A tryptophan sits in a loop of the target, a bacterial stress-response A/B barrel domain-containing protein, beside a set of strands that expose hydrophobic side chains among charged ones. The binder is an 81-residue miniprotein that lays two helices, joined by a long loop, across this surface.

Target sequence: MTIRHIVFWKLSAVTPRKKAVDAAGVASRLEALVGVVPEIRALTVGPDVAGDENWDMALIVDVDDLDALARYQAHPDHRAAGAFIRTVVTDRLAVDLAV

Starting binder sequence: SLSPAEKAAEIARLLKINMAKKEAYKEAIEFLKANIDDDGGDADDDDDAFSRNSGMSNKEKIKRLTKGYKLNKKAIKRLAQ

Folding the sequences together gives this model.
């Protein structure tokens, strides 16, 4: 069994330059978890190229099961990334799938 | 400025990311439609509303994700040209 944790964000920034900076900050912090958080089987994160009207970012993380998801989310480095993300997002949508 | 090779590499990178996002939109929408009534009533829960669903029903999630899916597909077409 694999759990796919999918998250979409809208960024709070109103200028394209600040939005790009904030998107890079979110992506770099989440990408840094790979190899640090052993539960991560695969991680993809990045900005949307569809323009300003779409969700600004998406994260896709594969973990082994729900217990692994909980350990990933509780990991100190994940919590630090989350603290930063909370300062730059206005909307969040998350879905957990069995794949 | 970027060379032609550097521009092509950046377009390929963006295509890879946004094709993965396209599949995530599709999977999330299919899951939410199958679980339309399981939204959990998290809107006013003060425990973890920000960290999870931000008070959004599954119907509202489907609405927003369907718009995002359509826009993402359009953007992939533009990048692939």

Every structure and every effect on binding described here is computed rather than measured. Each mutant is made from the working design, the best sequence so far, and is compared with it.

## Mutant 1: an aromatic ring and a lysine

Tyr25→Trp + Lys61→Asp alters both helices of the binder. Tyr25, in helix 1, rests against the target's Phe8 and Trp55 and hydrogen-bonds to its Asn54, while Lys61, in helix 2, lies on target Leu93.

The mutant comes out far behind in the prediction, with no reliable placement on the target. An indole may be too large for the tyrosine's space, and aspartate lacks the long aliphatic stem with which lysine can cover a leucine. Either substitution could be responsible.

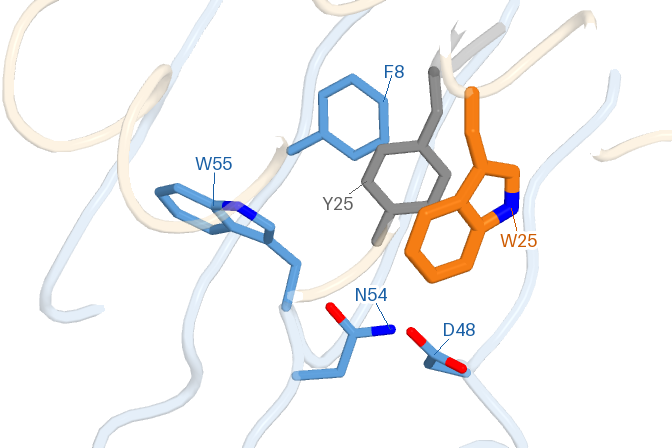
Tyr25→Trp is laid onto the earlier pose, with the old side chain gray, the new one orange, and target Phe8, Asp48, Asn54 and Trp55 blue. These views use one predicted model apiece and draw its polar contacts as dashes; the text goes by what most predictions agree on, which may be fewer bonds.

## Mutant 2: redistributing charge

In Glu27→Leu + Arg78→Gln + Leu79→Arg, the first substitution replaces a helix 1 glutamate that forms a salt bridge with target Arg4. Arg78 and Leu79, near the end of helix 2, only graze target Ala50 and Val49, respectively.

This combination is expected to reduce affinity sharply. No dependable complex emerges, so the new contacts are unknown. Leaving Arg4 without its partner is a plausible cause, although the other substitutions cannot be excluded.

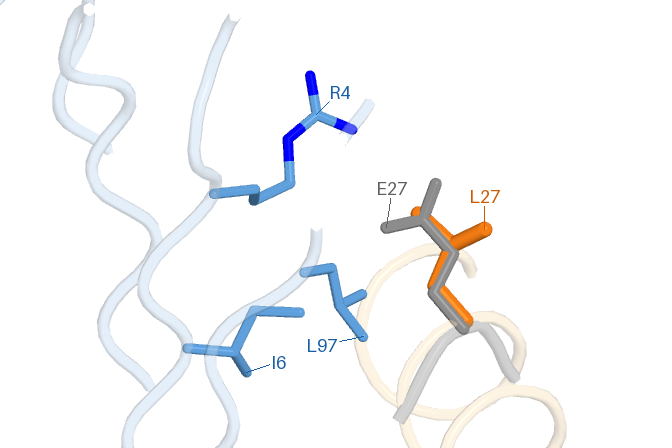
Glu27→Leu is shown with target Arg4, Ile6 and Leu97.

## Mutant 3: three smaller side chains

Ile11→Thr + Ile36→Val + Ala75→Gly trims helix 1, the loop and helix 2. Neither isoleucine has a lasting contact with the target, whereas Ala75 sits against its Val49 and Ala50.

In silico, the mutant outperforms the starting sequence by a wide margin, and it becomes the working design. Thr11 and Val36 stay off the interface, and Gly75 only brushes the alanine's former partners. Elsewhere, binder Asn18 gains a hydrogen bond to the backbone of target Pro47, and the binder's loop residues Phe50 and Met56 settle on target Gly82 and Leu93. Removing a methyl group may let the binder seat differently, but the gain cannot be assigned to any one substitution.

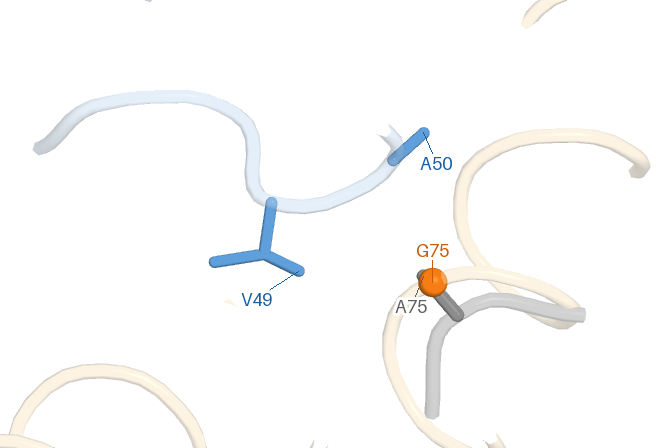
Ala75→Gly is shown beside target Val49 and Ala50.

## Mutant 4: a helix glutamate and a loop phenylalanine

Glu27→Tyr + Phe50→Val replaces the partner of target Arg4 together with a loop residue. At this stage Phe50 nestles against the target's His78, Gly82 and Ile85 and makes a backbone hydrogen bond to its Arg92.

The prediction puts this mutant far behind, and its position on the target is uncertain. Tyrosine cannot supply the glutamate's charge, and valine offers much less surface than a phenyl ring, so both regions may suffer.

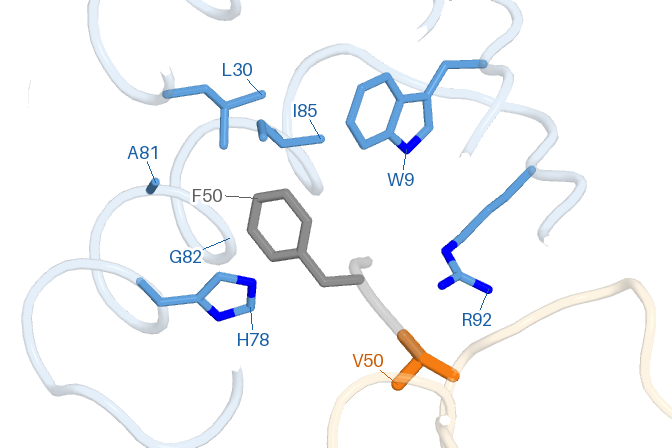
Phe50→Val is laid onto the earlier pose, among target residues including His78, Gly82, Ile85 and Arg92.

## Mutant 5: removing opposite charges

Asp45→Gly + Arg64→Gln neutralizes a loop aspartate that has no persistent target contact and a helix 2 arginine that leans on target Trp55.

The pair is expected to enhance affinity, and both substitutions enter the working design. Gly45 remains out of contact, and Gln64 only skims target Trp55 and Leu93. The contacts do not explain the improvement.

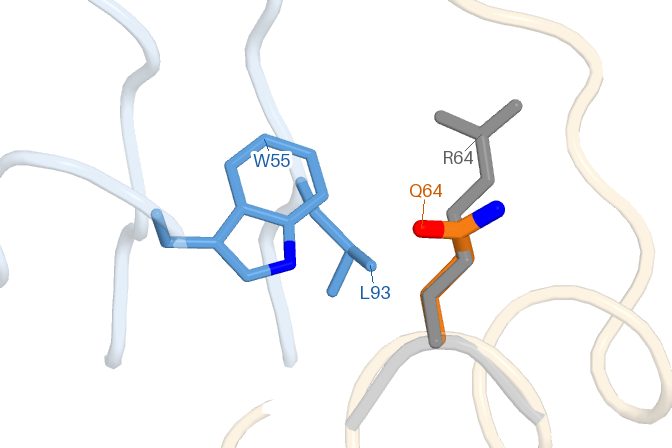
Arg64→Gln is shown with target Trp55 and Leu93.

## Mutant 6: a hydroxyl, a charge and a leucine

Tyr25→Phe + Glu27→Lys + Leu65→Val acts on the middle of the interface. Binder Tyr25 and Leu65 both touch target Phe8, Leu65 also meets target Leu93, and Glu27 pairs with target Arg4.

The mutant underperforms severely in silico and finds no convincing binding mode. Lysine would place a positive charge next to Arg4, where repulsion is likely. The shorter valine and the missing tyrosine hydroxyl may add to the cost.

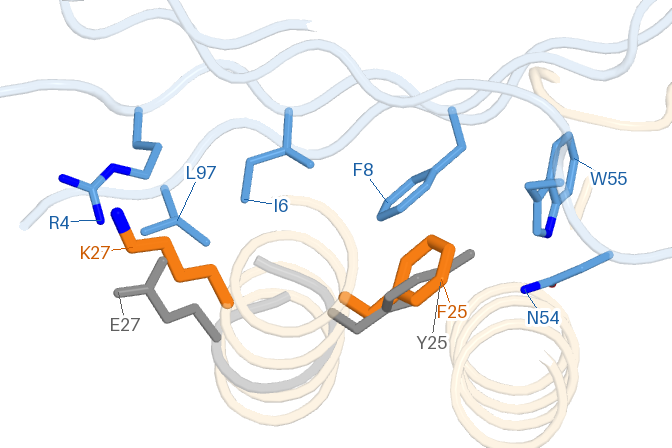
Glu27→Lys and Tyr25→Phe are laid onto the earlier pose, with target Arg4, Ile6, Phe8, Asn54, Trp55 and Leu97.

## Mutant 7: the tip of helix 2

Arg78→Met + Leu79→Phe changes adjacent binder residues. In the working design, Arg78 hydrogen-bonds to the backbone of target Ala50, and Leu79 covers target Val49.

Predicted affinity is essentially unchanged, and the substitutions are not kept. Met78 has no regular partner, Phe79 takes over the contact with Val49, and binder Leu14 loses its own contact with that valine. This edge of the interface appears tolerant, and the arginine's hydrogen bond seems dispensable.

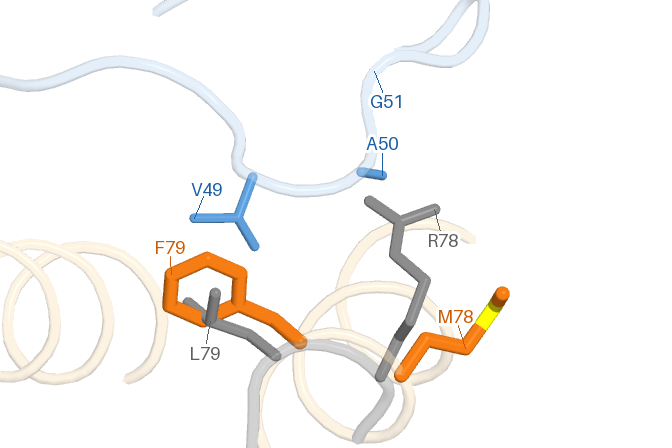
Arg78→Met + Leu79→Phe is shown with target Val49, Ala50 and Gly51.

## Mutant 8: two larger side chains

Ala28→Ile + Asn53→Tyr enlarges a helix 1 alanine that faces target Val95 and a loop asparagine that hydrogen-bonds to target Asp91.

A large loss of affinity is expected. Ile28 reaches target Ile6, Phe8 and Val95, and Tyr53 lies on target Trp55, but the binder moves. Its Phe31 and Leu32 come off Val95, and its Lys21 loses a hydrogen bond to the backbone of target Pro47, even as Ile17 and Asn18 find new contacts. The branched isoleucine may wedge the helix away from a surface that alanine lets it approach closely, though the tyrosine could also drive the movement.

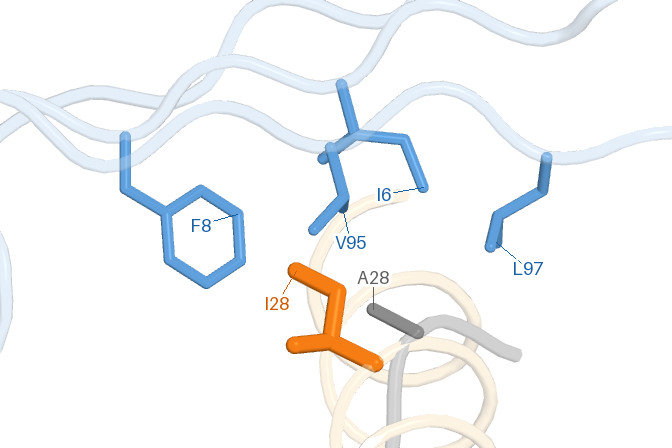
Ala28→Ile is shown with target Ile6, Phe8, Val95 and Leu97.

## Mutant 9: from amine to hydrocarbon

Lys21→Ile is a single substitution in helix 1. The lysine forms a salt bridge with target Asp48, hydrogen-bonds to the backbone of target Pro47 and lies against target Ala58.

This mutant comes out ahead in the prediction and becomes the working design. Ile21 retains only the contact with Ala58. Binder Tyr25, however, now hydrogen-bonds to Asp48 and rests on target Trp55, and binder Asn18 bonds to the backbone of target Val49. Binder Leu14 and Arg78 let go of target Val49 and Ala50. A likely reading is that isoleucine covers the alanine without the cost of stripping water from a charged amine, while the tyrosine gives Asp48 another partner.

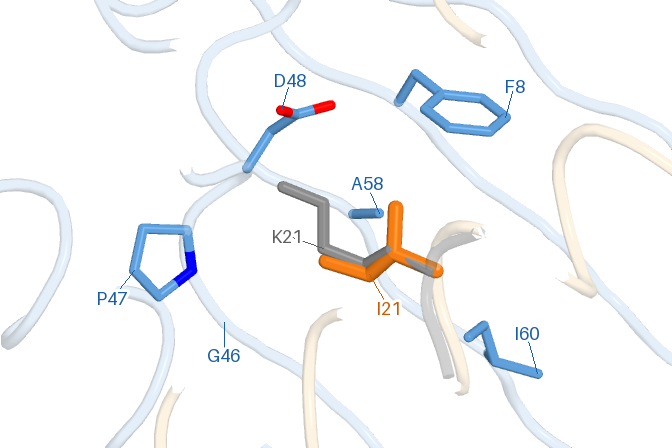
Lys21→Ile is shown with target Phe8, Gly46, Pro47, Asp48, Ala58 and Ile60.

## Mutant 10: proline at position 25

Tyr25→Pro replaces a binder residue that now touches the target's Phe8 and Trp55 and hydrogen-bonds to its Asp48 and Asn54.

The mutant falls far behind in the prediction. Pro25 keeps only Phe8, and the binder slides: its Ile21 meets target Thr44, Val45 and Gly46, while its Leu14, Ile17 and Asn18 lose contacts with target Gly46 and Pro47. Proline has neither the aromatic ring nor the hydroxyl, and without an amide hydrogen it probably disturbs the helix too.

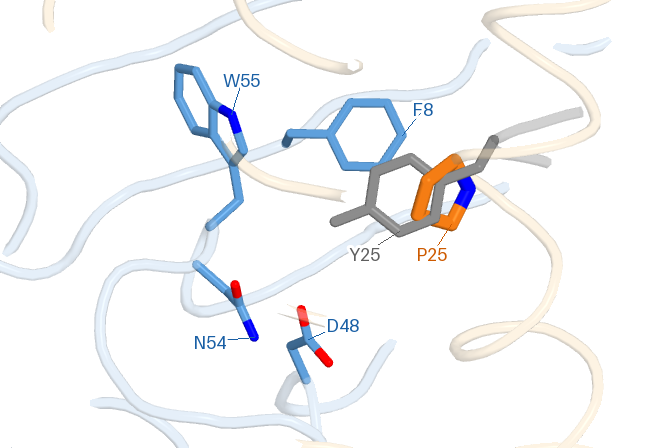
Tyr25→Pro is shown with target Phe8, Asp48, Asn54 and Trp55.

## Mutant 11: an amide and two hydrophobic exchanges

Glu27→Gln + Ile76→Val + Leu79→Phe neutralizes the partner of target Arg4 and alters helix 2, where Ile76 grazes target Val49 and Leu79 sits on it.

The mutant draws level in silico, so the working design stands. Gln27 hydrogen-bonds to Arg4, and Val76 and Phe79 behave like their predecessors. Target Asp48 loses its hydrogen bond from binder Tyr25 and its packing with binder Asn72, but gains contact with binder Asn18. A neutral hydrogen-bond acceptor can apparently stand in for the carboxylate, at least in this combination.

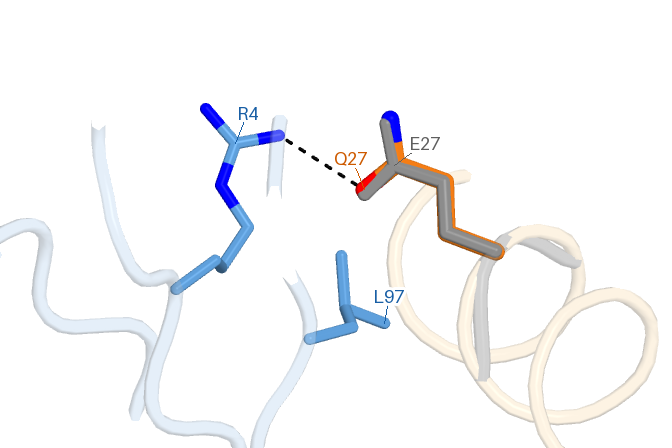
Glu27→Gln is shown with target Arg4 and Leu97.

## Mutant 12: a loop aspartate

Asp46→Ser removes a carboxylate in the binder's loop that forms a salt bridge with target Arg92.

Little change in affinity is expected, and the aspartate stays. Ser46 makes no lasting contact, but binder Arg52 gains a hydrogen bond to the backbone of target Val89, and binder Asn53 settles against target Asp91. The loop may compensate by rearranging, or the salt bridge may be worth little in competition with water.

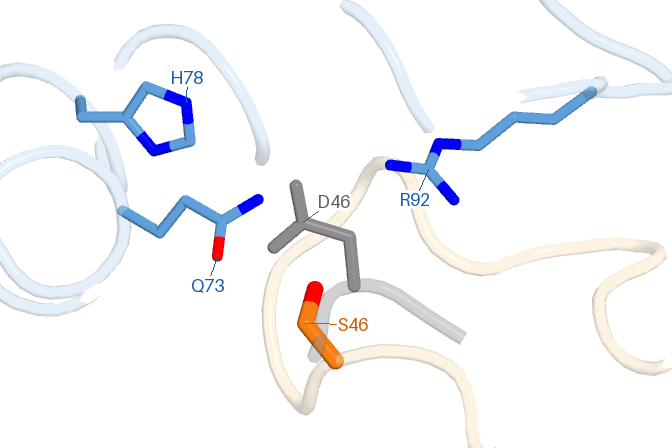
Asp46→Ser is shown with target Gln73, His78 and Arg92.

## Mutant 13: a methionine and a charge reversal

In Phe31→Met + Arg78→Glu, the helix 1 phenylalanine lies across target Val95 and Leu97, while the arginine by now has no stable target contact.

The prediction rates the mutant about even with the working design, which is retained. Met31 covers the same residues, Glu78 stays free, and binder Glu27 gains contact with Leu97. A flexible nonpolar chain seems to serve here as well as a ring.

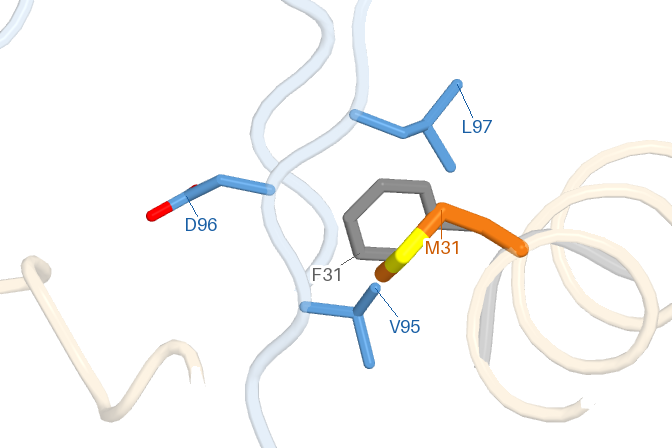
Phe31→Met is shown with target Val95, Asp96 and Leu97.

## Mutant 14: a polar residue at position 31

Phe31→Asn puts a small amide in place of the same ring over target Val95 and Leu97.

Computed binding holds about steady, and the substitution is not adopted. Asn31 touches Leu97 but no longer reaches Val95. Together with the methionine result, this suggests that the ring contributes little, despite its hydrophobic partners.

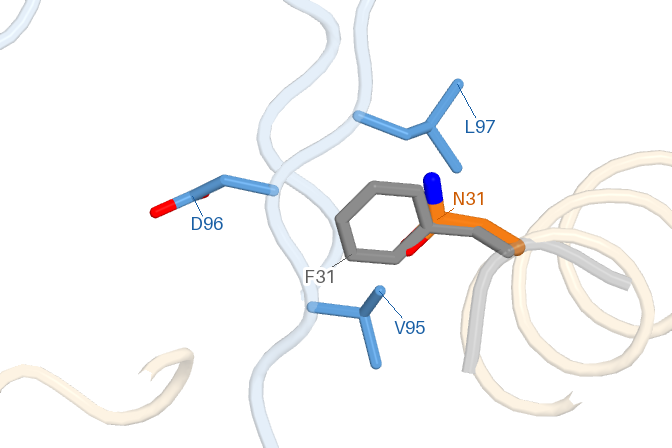
Phe31→Asn is shown with target Val95, Asp96 and Leu97.

## Mutant 15: two tyrosines and a lysine

Glu27→Tyr + Asn53→Tyr + Leu79→Lys spans the binder. Glu27 pairs with target Arg4, Asn53 lightly touches target Arg92 and Ala94, and Leu79 covers target Val49.

The mutant underperforms heavily in silico. Tyr27 only brushes target Arg4 and Leu97, and Lys79 leaves the surface. Tyr53 lies on target Thr90 and Asp91, bonding to the threonine's backbone. The binder shifts, and its Tyr25 trades packing on target Trp55 and hydrogen bonds to target Asp48 and Asn54 for a bond to the Trp55 backbone. Each new tyrosine also occurs in an earlier mutant with a large predicted loss, but never alone, so the cause remains unresolved.

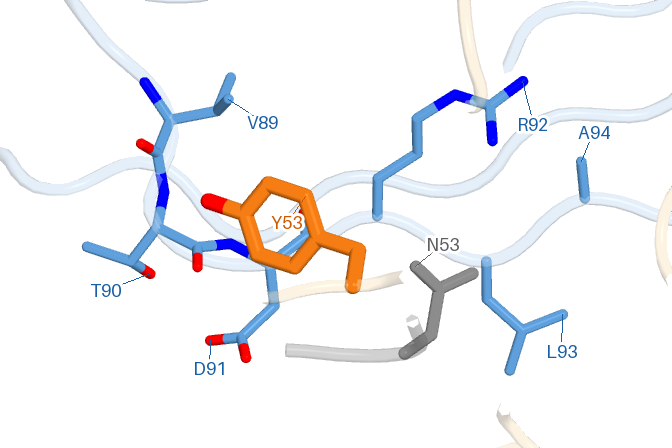
Asn53→Tyr is shown with the target segment from Val89 to Ala94.

## Mutant 16: three loop positions

Asp44→Ala + Arg52→Pro + Asn53→Asp is confined to the binder's loop. Asp44 has no regular partner, Arg52 skims target Thr90, Asp91 and Arg92, and Asn53 skims target Arg92 and Ala94.

The mutant comes out neither ahead nor behind in the prediction and is not carried forward. None of the new residues holds a contact with the target, which suggests that the original glancing contacts matter little.

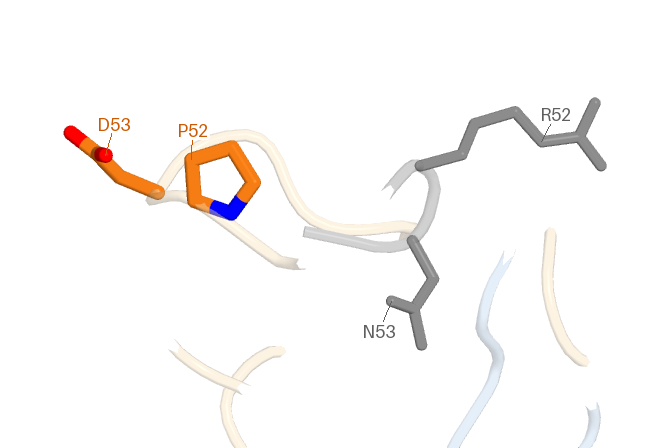
Arg52→Pro and Asn53→Asp are shown with the old binder laid onto the new pose and no target residue near enough to draw.

## What the target asks of a binder

The best design overall is mutant 9, which carries Ile11→Thr + Lys21→Ile + Ile36→Val + Asp45→Gly + Arg64→Gln + Ala75→Gly. It comes out far ahead of the starting sequence in the prediction, with a confidently modelled interface.

Final binder sequence: SLSPAEKAAETARLLKINMAIKEAYKEAIEFLKANVDDDGGDADGDDDAFSRNSGMSNKEKIKQLTKGYKLNKKGIKRLAQ

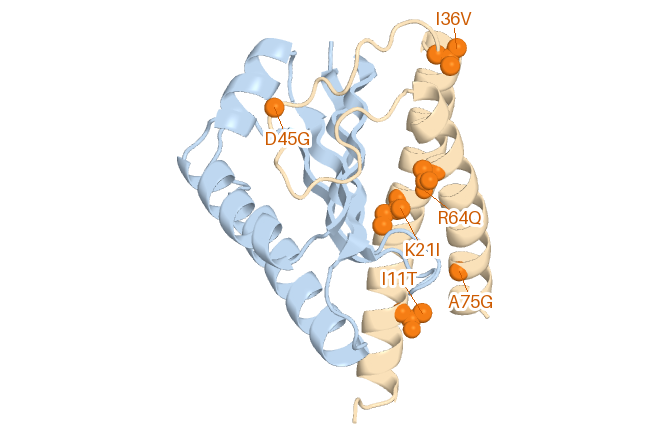
The final complex is shown with the target pale blue, the binder pale orange and the side chains that differ from the start as orange spheres.

The predictions favor a helix that lays compact nonpolar residues on the target's strands: binder Ile21 on Ala58, Ala24 on Ile6 and Ile60, and Ala28 on Val95. Isoleucine is preferred to lysine at position 21 even at the price of a salt bridge. Tyrosine suits position 25, with its ring against target Phe8 and Trp55 and hydrogen bonds to target Asp48 and Asn54. Position 27 appears to need a polar partner for target Arg4, either glutamate or glutamine. Binder Asn18 bonds to the target's backbone, and binder Met56, Lys61 and Leu65 gather around target Leu93, though none of these is tested alone.

The smaller residues at positions 11, 36 and 75 are favored as a group, as is Gly45 with Gln64. Positions 31 and 78 and several loop sites allow variety, and position 79 accepts leucine or phenylalanine. The predictions disfavor proline at position 25. They also disfavor combinations that disturb the packing around target Phe8, deprive target Arg4 of its partner, or add bulk at binder positions 28 and 53, even when the larger side chains find new contacts.